# An antibody Fv against an acyl carrier protein

The target is an acyl carrier protein from Burkholderiales, a member of a family that ferries acyl chains between enzymes. The site spans helical surfaces near both ends of its sequence and the loops beside them.

Target sequence: MTTTTLAGIRQAVIDSVQAIAPEADFAALDPRRPFREELDLDSFDFLNVLIELHARLGVEIPEADYARVGTLEALLAYLAARLDARSGP

Starting Fv: VH: EVQLVESGGGVVQPGGSLRLSCVASGFTSSDDGINWVRQAPGKGLEWVAFVWLGGNEKYYAESVRGRFTISRDDSKNTVFLQMDSLRPEDTAIYYCAKQGTYVKPNGVVYVMDHWGQGTLVTVSS VL: QSALTQPASVSGSPGQSITISCTGTSSDVEDLDHASWYRQHPGEAPKAIIFDVSKRLSGISNRFSGSKFGNTASLTISGLQAEDEADYYCAADGPGYATLFGGGTKVTVL

Computed backbone of the complex, before any changes:
Amino acid sequence: MTTTTLAGIRQAVIDSVQAIAPEADFAALDPRRPFREELDLDSFDFLNVLIELHARLGVEIPEADYARVGTLEALLAYLAARLDARSGP
Amino acid sequence: EVQLVESGGGVVQPGGSLRLSCVASGFTSSDDGINWVRQAPGKGLEWVAFVWLGGNEKYYAESVRGRFTISRDDSKNTVFLQMDSLRPEDTAIYYCAKQGTYVKPNGVVYVMDHWGQGTLVTVSS
Amino acid sequence: QSALTQPASVSGSPGQSITISCTGTSSDVEDLDHASWYRQHPGEAPKAIIFDVSKRLSGISNRFSGSKFGNTASLTISGLQAEDEADYYCAADGPGYATLFGGGTKVTVL
Repeated sequence: MTTTTLAGIRQAVIDSVQAIAPEADFAALDPRRPFREELDLDSFDFLNVLIELHARLGVEIPEADYARVGTLEALLAYLAARLDARSGP
Repeated sequence: EVQLVESGGGVVQPGGSLRLSCVASGFTSSDDGINWVRQAPGKGLEWVAFVWLGGNEKYYAESVRGRFTISRDDSKNTVFLQMDSLRPEDTAIYYCAKQGTYVKPNGVVYVMDHWGQGTLVTVSS
Repeated sequence: QSALTQPASVSGSPGQSITISCTGTSSDVEDLDHASWYRQHPGEAPKAIIFDVSKRLSGISNRFSGSKFGNTASLTISGLQAEDEADYYCAADGPGYATLFGGGTKVTVL
């Protein structure tokens, strides 16, 4: 079991999105804007990304939280809190 | 403590190339990144490029996109800035700066918490 | 041009307090929720002093404080000393992982 770091969470998000949308360009992504719009993902794509994240990280994001994970930065902070991958002192 | 040392600056003609190096020593984290920031003589700070230490994503200012390439060699704790098609307006002191990463309950915050002393690049005939 | 507007200069006498403003001027800087401040003494590299609006970096005197109101961040230096004479830059998050810097403020201690 790999120690979870923010870098590891970020890579898991990248891998999950690219499993669904292989042409996604994270170099062009603004981490504070809605990533569905930035990456042209429909609602089914979004759901499948969350399924991929669940498989990779063991975190299930309930529908009540979907509005809170719409940007890359918000998703990273959410996953970090769920995995206890918080910043140091 | 983290220390950053830039090298590779010099004088070059317009259209020429230079490769800058930033050697990191001390503790760094895969959650951090390295920026290049430049400062033209008598001017302010301008962000140039960024790369994560724990990832492959790279980012560039529009003014250098297509001409500059950031890369790293983890075996040497070194980040490079390859500068091609240099122009007089690229003349500046180039700093490398470590981006510290801090997670909050509702977001992630960054700050350039360690800087090198800079290396001078002069582009002139 | 700078996406962040700072005054070109601010001056004060030893012991006084001064405030440097930093106002967002482009759509990429709608607010300054993560504003940071850097100090640069002549001939030296910049040094971070404040991040996340009001958090001081380790080793930075409590004479330095940061705040935000609307689309303007402020750095206040109380008990002004000769060593505070430097250039000061605010910074904010730009598109992607870009950092947007203000044009800089020269602080002069009279």

Antibody residues are marked HC (heavy chain) or LC (light chain) and numbered sequentially along each chain; unmarked residues belong to the target. Each mutant is made from and compared with the parent, the best design so far. All structures and binding effects here are computed predictions, not measurements.

## Leu for HC Asp31, Gln for HC Val103

The first mutant has leucine in place of HC Asp31 and glutamine in place of HC Val103. Both original residues rest against Leu6, and the aspartate hydrogen-bonds to the backbone of Leu6 and Ala7.

Predicted affinity falls sharply, and no reliable pose emerges. Leucine cannot accept those hydrogen bonds, and glutamine brings polarity to a nonpolar contact, so either could be responsible.

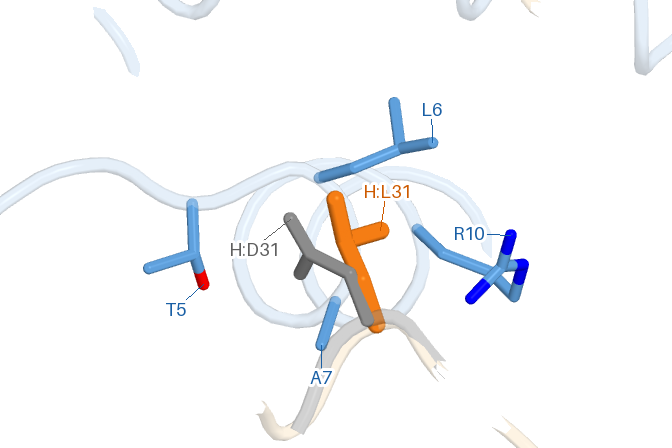
Leucine in place of HC Asp31, laid onto the parent's pose near Leu6 and Ala7, with the old side chain gray, the new one orange and target residues blue. Each close-up shows one of several predicted models, with close polar atoms joined by dashes; the discussion ignores those that don't recur across predictions.

## Gly for LC Glu30

Next comes glycine in place of LC Glu30, which has no steady contact with the target.

Predicted affinity is essentially unchanged, and the parent stays. Glycine also makes no lasting contact, so the side chain seems dispensable here.

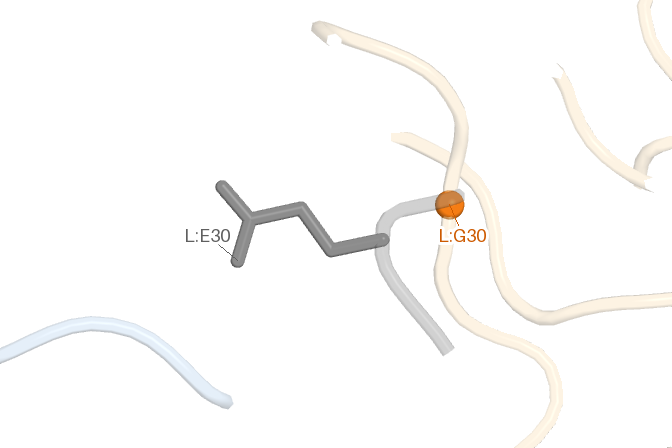
Glycine in place of LC Glu30, with the parent laid onto the mutant's pose and no target residue near enough to draw.

## Trp for LC Asp93

This mutant carries tryptophan in place of LC Asp93, which lies against Arg32.

It ranks level with the parent and is not kept. Tryptophan touches Arg32 and Glu73, and its backbone hydrogen-bonds to Arg32. LC Asp28 gains a similar bond while LC Gly96 loses one; LC Tyr97 bonds to Glu73, and HC Val108 reaches Ala77. The rearrangement brings no net benefit.

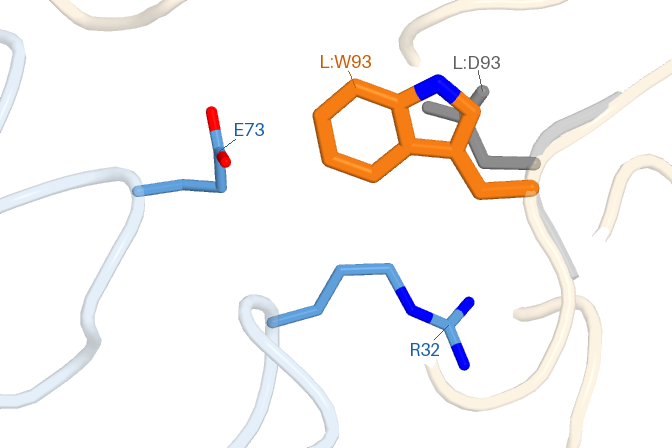
Tryptophan in place of LC Asp93, with Arg32 and Glu73.

## Phe for HC Trp52, Asp for HC Asn106

Phenylalanine in place of HC Trp52 is paired with aspartate in place of HC Asn106. The tryptophan packs against Arg10, while the asparagine only grazes Ala77.

The mutant is a better predicted binder and becomes the parent. Phenylalanine keeps the Arg10 contact, aspartate brushes Ala74 and Ala77, and HC Glu57 meets Phe26. The smaller ring may fit better, but neither substitution is tested alone.

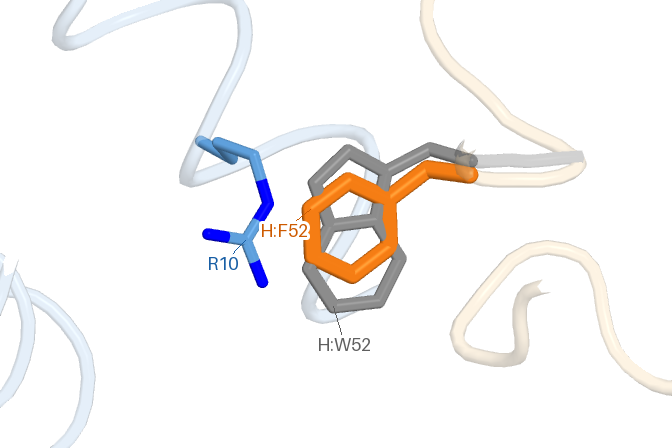
Phenylalanine in place of HC Trp52, with Arg10.

## Leu for HC Val103

Here the substitution is leucine in place of HC Val103, which touches Leu6 and Ala77.

The ranking holds steady, and valine is retained. Leucine keeps Leu6 and trades Ala77 for Ala80, apparently exchanging one nonpolar contact for an equivalent one.

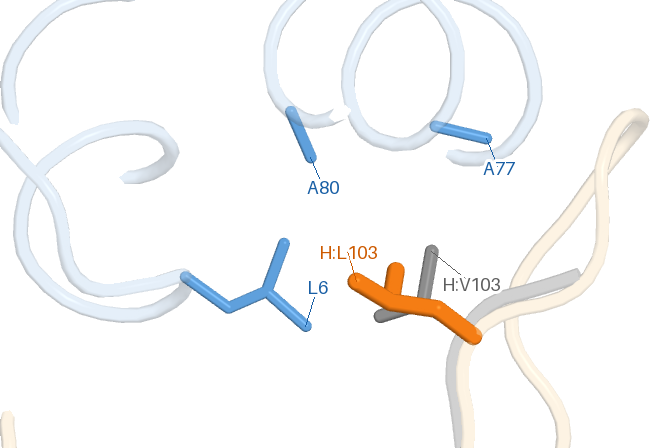
Leucine in place of HC Val103, with Leu6, Ala77 and Ala80.

## Glu for HC Val103, Ile for HC Val108, Leu for HC Tyr110, Glu for LC Pro95

This mutant has glutamate in place of both HC Val103 and LC Pro95, isoleucine in place of HC Val108, and leucine in place of HC Tyr110. The valines flank Leu6, the tyrosine hydrogen-bonds to Arg10 and Glu73, and the proline skims Asp30 and Arg32.

It ranks far worse, with no dependable model of the complex. Charge beside Leu6 and loss of the tyrosine hydroxyl are both plausible causes.

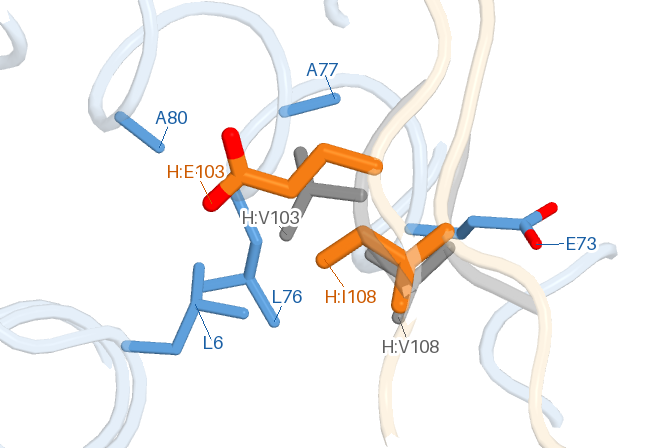
Isoleucine in place of HC Val108 and glutamate in place of HC Val103, with Leu6, Glu73, Leu76, Ala77 and Ala80.

## Arg for HC Gly107, Gly for LC Glu30, Leu for LC Asp93, Ala for LC Pro95

Arginine in place of HC Gly107 accompanies glycine in place of LC Glu30, leucine in place of LC Asp93 and alanine in place of LC Pro95. In this parent, the glutamate sits near the like-charged Asp30 and the aspartate forms a salt bridge with Arg32. The glycine lightly touches Glu73 and Ala77, and the proline Asp30 and Arg32.

Predicted affinity rises, and all four are carried forward. Arginine lies against Glu73, alanine against Asp30, and leucine against Pro31, with its backbone bonded to Arg32. HC Val108 gains Leu76, Ala77 and a main-chain hydrogen bond with Glu73. Closer packing and less repulsion may outweigh the lost salt bridge and the Arg32 bonds given up by LC Gly94 and LC Gly96. No single substitution can be credited, and LC Gly30 alone was neutral earlier.

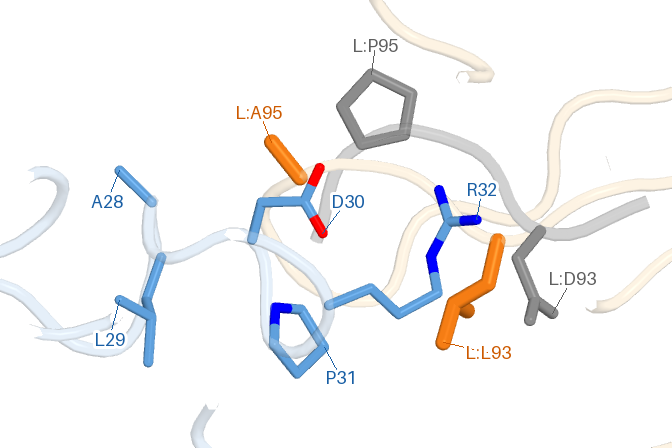
Leucine in place of LC Asp93 and alanine in place of LC Pro95, with Asp30, Pro31 and Arg32.

## Leu for HC Phe52, Arg for HC Glu57, Ile for HC Val103, Phe for LC Tyr97

The substitutions are leucine in place of HC Phe52, arginine in place of HC Glu57, isoleucine in place of HC Val103 and phenylalanine in place of LC Tyr97. The originals respectively touch Arg10, graze Ile14, meet Leu6 and Ala77, and cover Pro31.

This is a much poorer predicted binder, and its placement is uncertain. Removing the ring from Arg10 or adding positive charge nearby could hurt, but the effects cannot be separated.

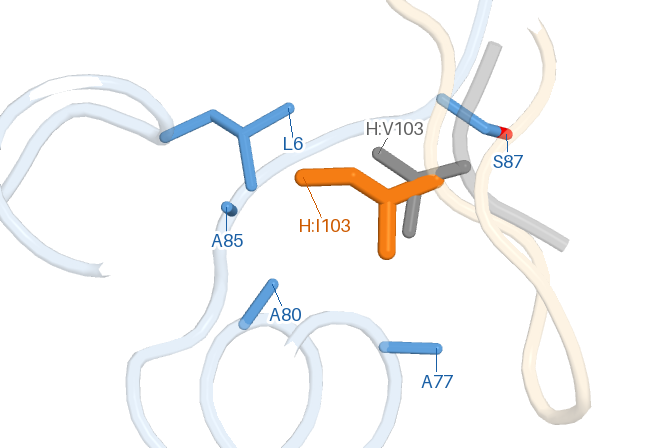
Isoleucine in place of HC Val103, with Leu6, Ala77 and Ala80.

## Gln for HC Phe52

The sole substitution is glutamine in place of HC Phe52, the ring against Arg10.

Predicted affinity falls steeply. Glutamine touches Ala7 and hydrogen-bonds to Arg10, and HC Glu57 gains a salt bridge to that arginine, but HC Val108 loses its main-chain bond with Glu73. Since tryptophan and phenylalanine both serve here, Arg10 probably favors an aromatic face, which new polar contacts do not replace.

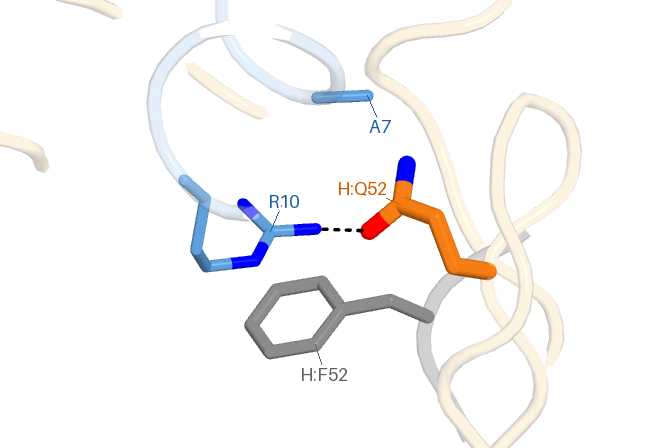
Glutamine in place of HC Phe52, with Ala7 and Arg10.

## Phe for LC Tyr97

Phenylalanine in place of LC Tyr97 removes the hydroxyl from the ring that rests on Pro31.

The mutant ranks worse, although phenylalanine keeps Pro31 and adds Leu72. The contacts do not explain this, since the tyrosine shows no hydrogen bond in this parent. Its hydroxyl may nonetheless suit the nearby Arg10 and Glu73.

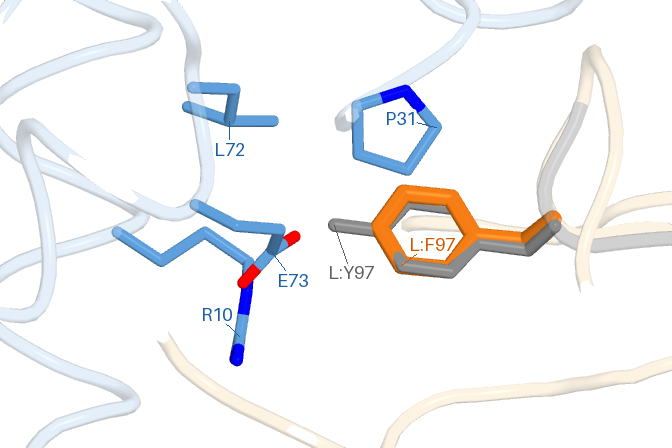
Phenylalanine in place of LC Tyr97, with Arg10, Pro31, Leu72 and Glu73.

## Glu for HC Tyr110, Trp for LC Tyr97

This mutant combines glutamate in place of HC Tyr110 with tryptophan in place of LC Tyr97. The HC tyrosine bonds to Arg10 and leans on Glu73; the LC tyrosine touches Pro31.

Predicted affinity falls a long way. Glutamate finds no stable partner, while tryptophan spreads over Pro31, Leu72 and Leu76. HC Val108 loses Leu76, Ala77 and its bond with Glu73. The bulkier ring may displace that valine, or Glu73 may repel the new acid.

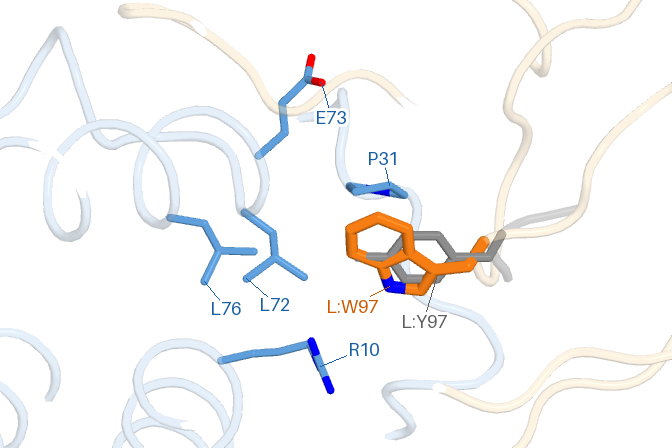
Tryptophan in place of LC Tyr97, with Pro31, Leu72, Glu73 and Leu76.

## Phe for HC Tyr59, Arg for HC Val108, Trp for LC Ser27, Met for LC Gly96

Phenylalanine in place of HC Tyr59 joins arginine in place of HC Val108, tryptophan in place of LC Ser27 and methionine in place of LC Gly96. The tyrosine touches Ala27, the valine nestles among Leu6, Leu76 and Ala77, the serine grazes Arg33, and the glycine shares a main-chain hydrogen bond with Leu29.

The result ranks far worse and has no trustworthy pose. A long, charged arginine seems ill suited to the valine's nonpolar niche, though the other substitutions may contribute.

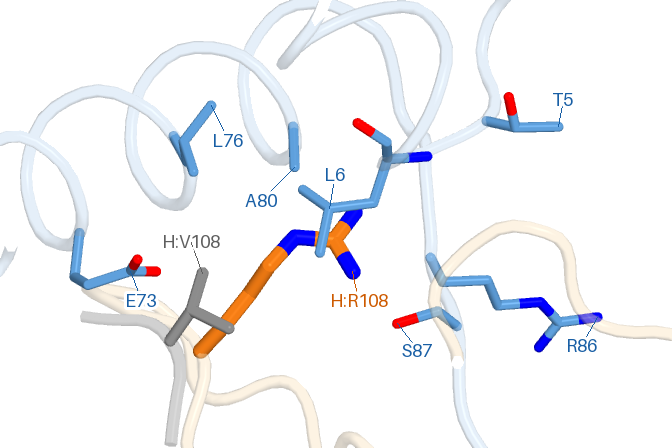
Arginine in place of HC Val108, laid onto the parent's pose near Leu6, Glu73 and Leu76.

## Tyr for LC His34

Tyrosine in place of LC His34 alters a ring that packs against Arg32.

The mutant is a better predicted binder and takes over as parent. Tyrosine keeps the Arg32 contact, and LC Tyr97 now also lies against Glu73. The larger ring probably offers the flat guanidinium group of arginine a better surface.

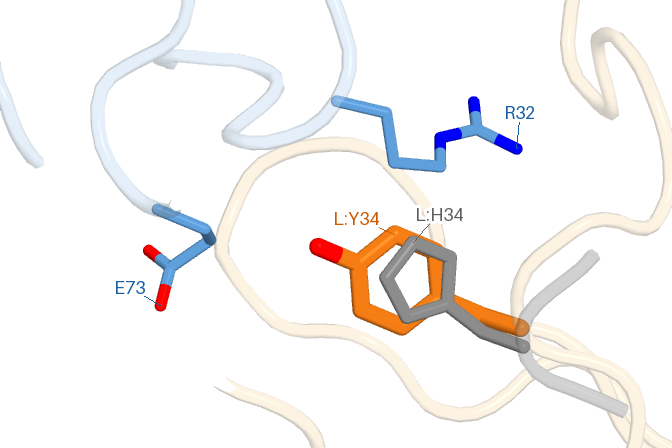
Tyrosine in place of LC His34, with Arg32 and Glu73.

## Lys for HC Tyr110

This mutant has lysine in place of HC Tyr110, which hydrogen-bonds to Arg10 and Glu73 and packs against the latter.

Predicted affinity falls greatly. Lysine forms a salt bridge with Glu73 but sits close to the positive Arg10, and HC Val108 loses its packing against Glu73. A neutral hydroxyl can serve both opposite charges, whereas a charged side chain likely conflicts with one of them.

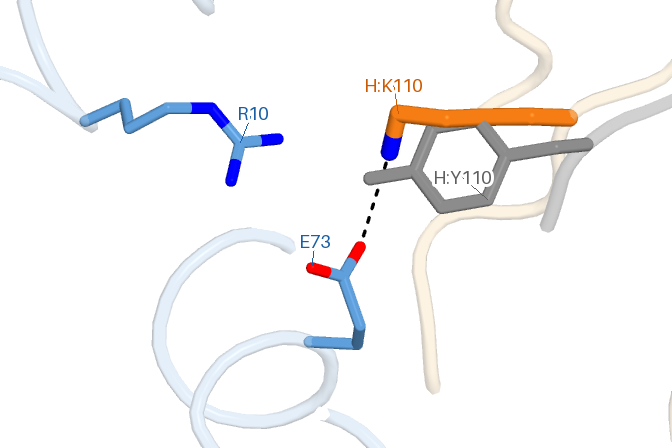
Lysine in place of HC Tyr110, with Arg10 and Glu73.

## Gln for LC Asp28, His for LC Tyr34

Glutamine in place of LC Asp28 comes with histidine in place of LC Tyr34. Both originals engage Arg32, the aspartate through its backbone and the tyrosine by packing.

The mutant is a poorer predicted binder. Both contacts persist, and histidine bonds to Glu73, but LC Tyr97 loses a hydrogen bond to Arg10, HC Val108 its packing against Glu73, and HC Tyr102 its contact with Pro89. Undoing the earlier tyrosine gain could explain the decline; the effect of glutamine is unknown.

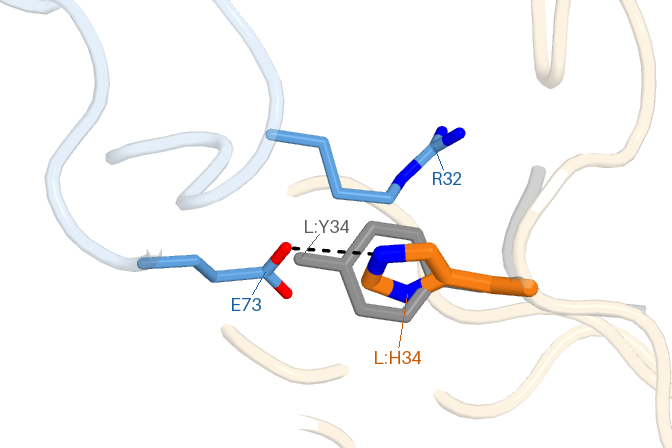
Histidine in place of LC Tyr34, with Arg32 and Glu73.

## Asp for LC Tyr97

The substitution is aspartate in place of LC Tyr97, which now packs against Pro31 and Glu73 and hydrogen-bonds to Arg10 and Glu73.

It ranks far worse, and no convincing complex is predicted. Aspartate presumably cannot cover Pro31, and it brings negative charge toward Glu73. Together with the phenylalanine result, this suggests that both ring and hydroxyl matter.

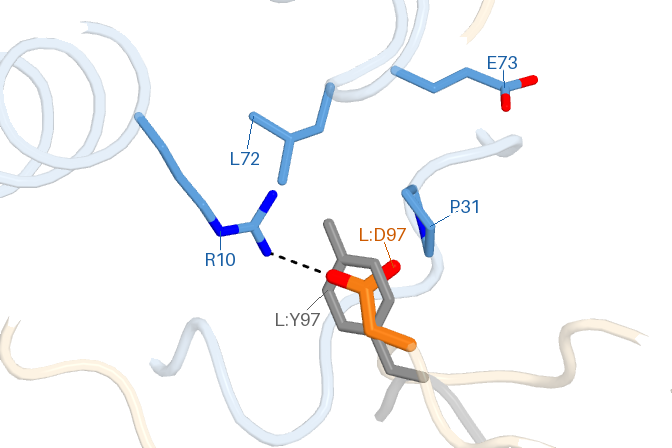
Aspartate in place of LC Tyr97, with Arg10, Pro31, Leu72 and Glu73.

## Trp for HC Phe52, Ser for HC Arg107, Pro for HC Val108, Thr for HC Val109

This mutant has tryptophan in place of HC Phe52, serine in place of HC Arg107, proline in place of HC Val108 and threonine in place of HC Val109. The phenylalanine touches Arg10 and the arginine Glu73. HC Val108 holds Leu6, Glu73, Leu76 and Ala77, while HC Val109 has no consistent contact.

Predicted affinity falls heavily, leaving the pose unresolved. Proline lacks an amide hydrogen and restricts the backbone, so it may disrupt the main-chain bond with Glu73, although it is not tested alone.

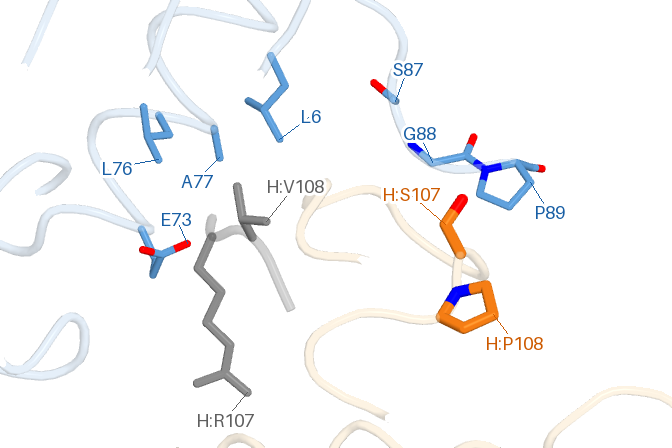
Proline in place of HC Val108 and serine in place of HC Arg107, laid onto the parent's pose near Leu6, Glu73, Leu76 and Ala77.

## Gln for LC Gly94, Lys for LC Ala95

Glutamine in place of LC Gly94 is combined with lysine in place of LC Ala95. The glycine skims Asp30, Pro31 and Arg32, and the alanine touches Asp30.

Predicted affinity stays about the same, so the parent stands. Glutamine remains peripheral, lysine touches Ala28 and Asp30 without a salt bridge, and HC Tyr102 loses Pro89. This edge appears to tolerate longer side chains without rewarding them.

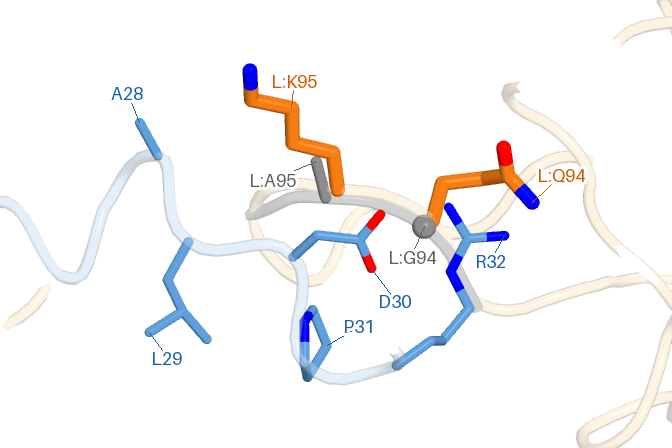
Lysine in place of LC Ala95 and glutamine in place of LC Gly94, with Ala28, Asp30, Pro31 and Arg32.

## The resulting design

The best design carries HC Phe52, HC Asp106, HC Arg107, LC Gly30, LC Tyr34, LC Leu93 and LC Ala95. It ranks far better than the starting Fv, and its interface is predicted with confidence.

Final Fv: VH: EVQLVESGGGVVQPGGSLRLSCVASGFTSSDDGINWVRQAPGKGLEWVAFVFLGGNEKYYAESVRGRFTISRDDSKNTVFLQMDSLRPEDTAIYYCAKQGTYVKPDRVVYVMDHWGQGTLVTVSS VL: QSALTQPASVSGSPGQSITISCTGTSSDVGDLDYASWYRQHPGEAPKAIIFDVSKRLSGISNRFSGSKFGNTASLTISGLQAEDEADYYCAALGAGYATLFGGGTKVTVL

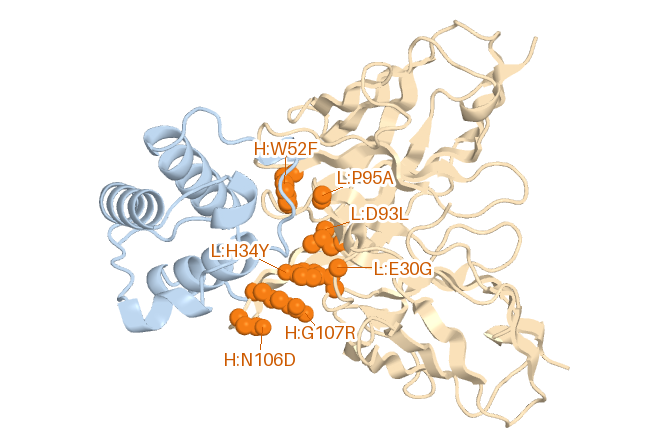
The final complex, with the target pale blue, the Fv pale orange and side chains that differ from the start as orange spheres.

## What the target favors in a binder

The predictions favor aromatic rings against the target's arginines: HC Phe52 at Arg10 and LC Tyr34 at Arg32, which also bonds to LC backbone groups. The opposite charges of Arg10 and Glu73 are best served by tyrosines at HC 110 and LC 97, the latter also covering Pro31.

The patch formed by Leu6, Leu76 and Ala77 suits compact nonpolar residues, with valine at HC 108 and valine or leucine at HC 103. The favored design also keeps HC Asp31 against the backbone of Leu6 and Ala7, and the main-chain bonds from HC Val108 to Glu73 and LC Gly96 to Leu29.

The predictions disfavor charge at either bridging tyrosine, removal of the hydroxyl from LC Tyr97, and glutamine at HC 52. Polar residues or proline on the nonpolar patch are also suspect, though tested only in combination. An added hydrogen bond or salt bridge is not expected to repay the loss of a well-placed ring.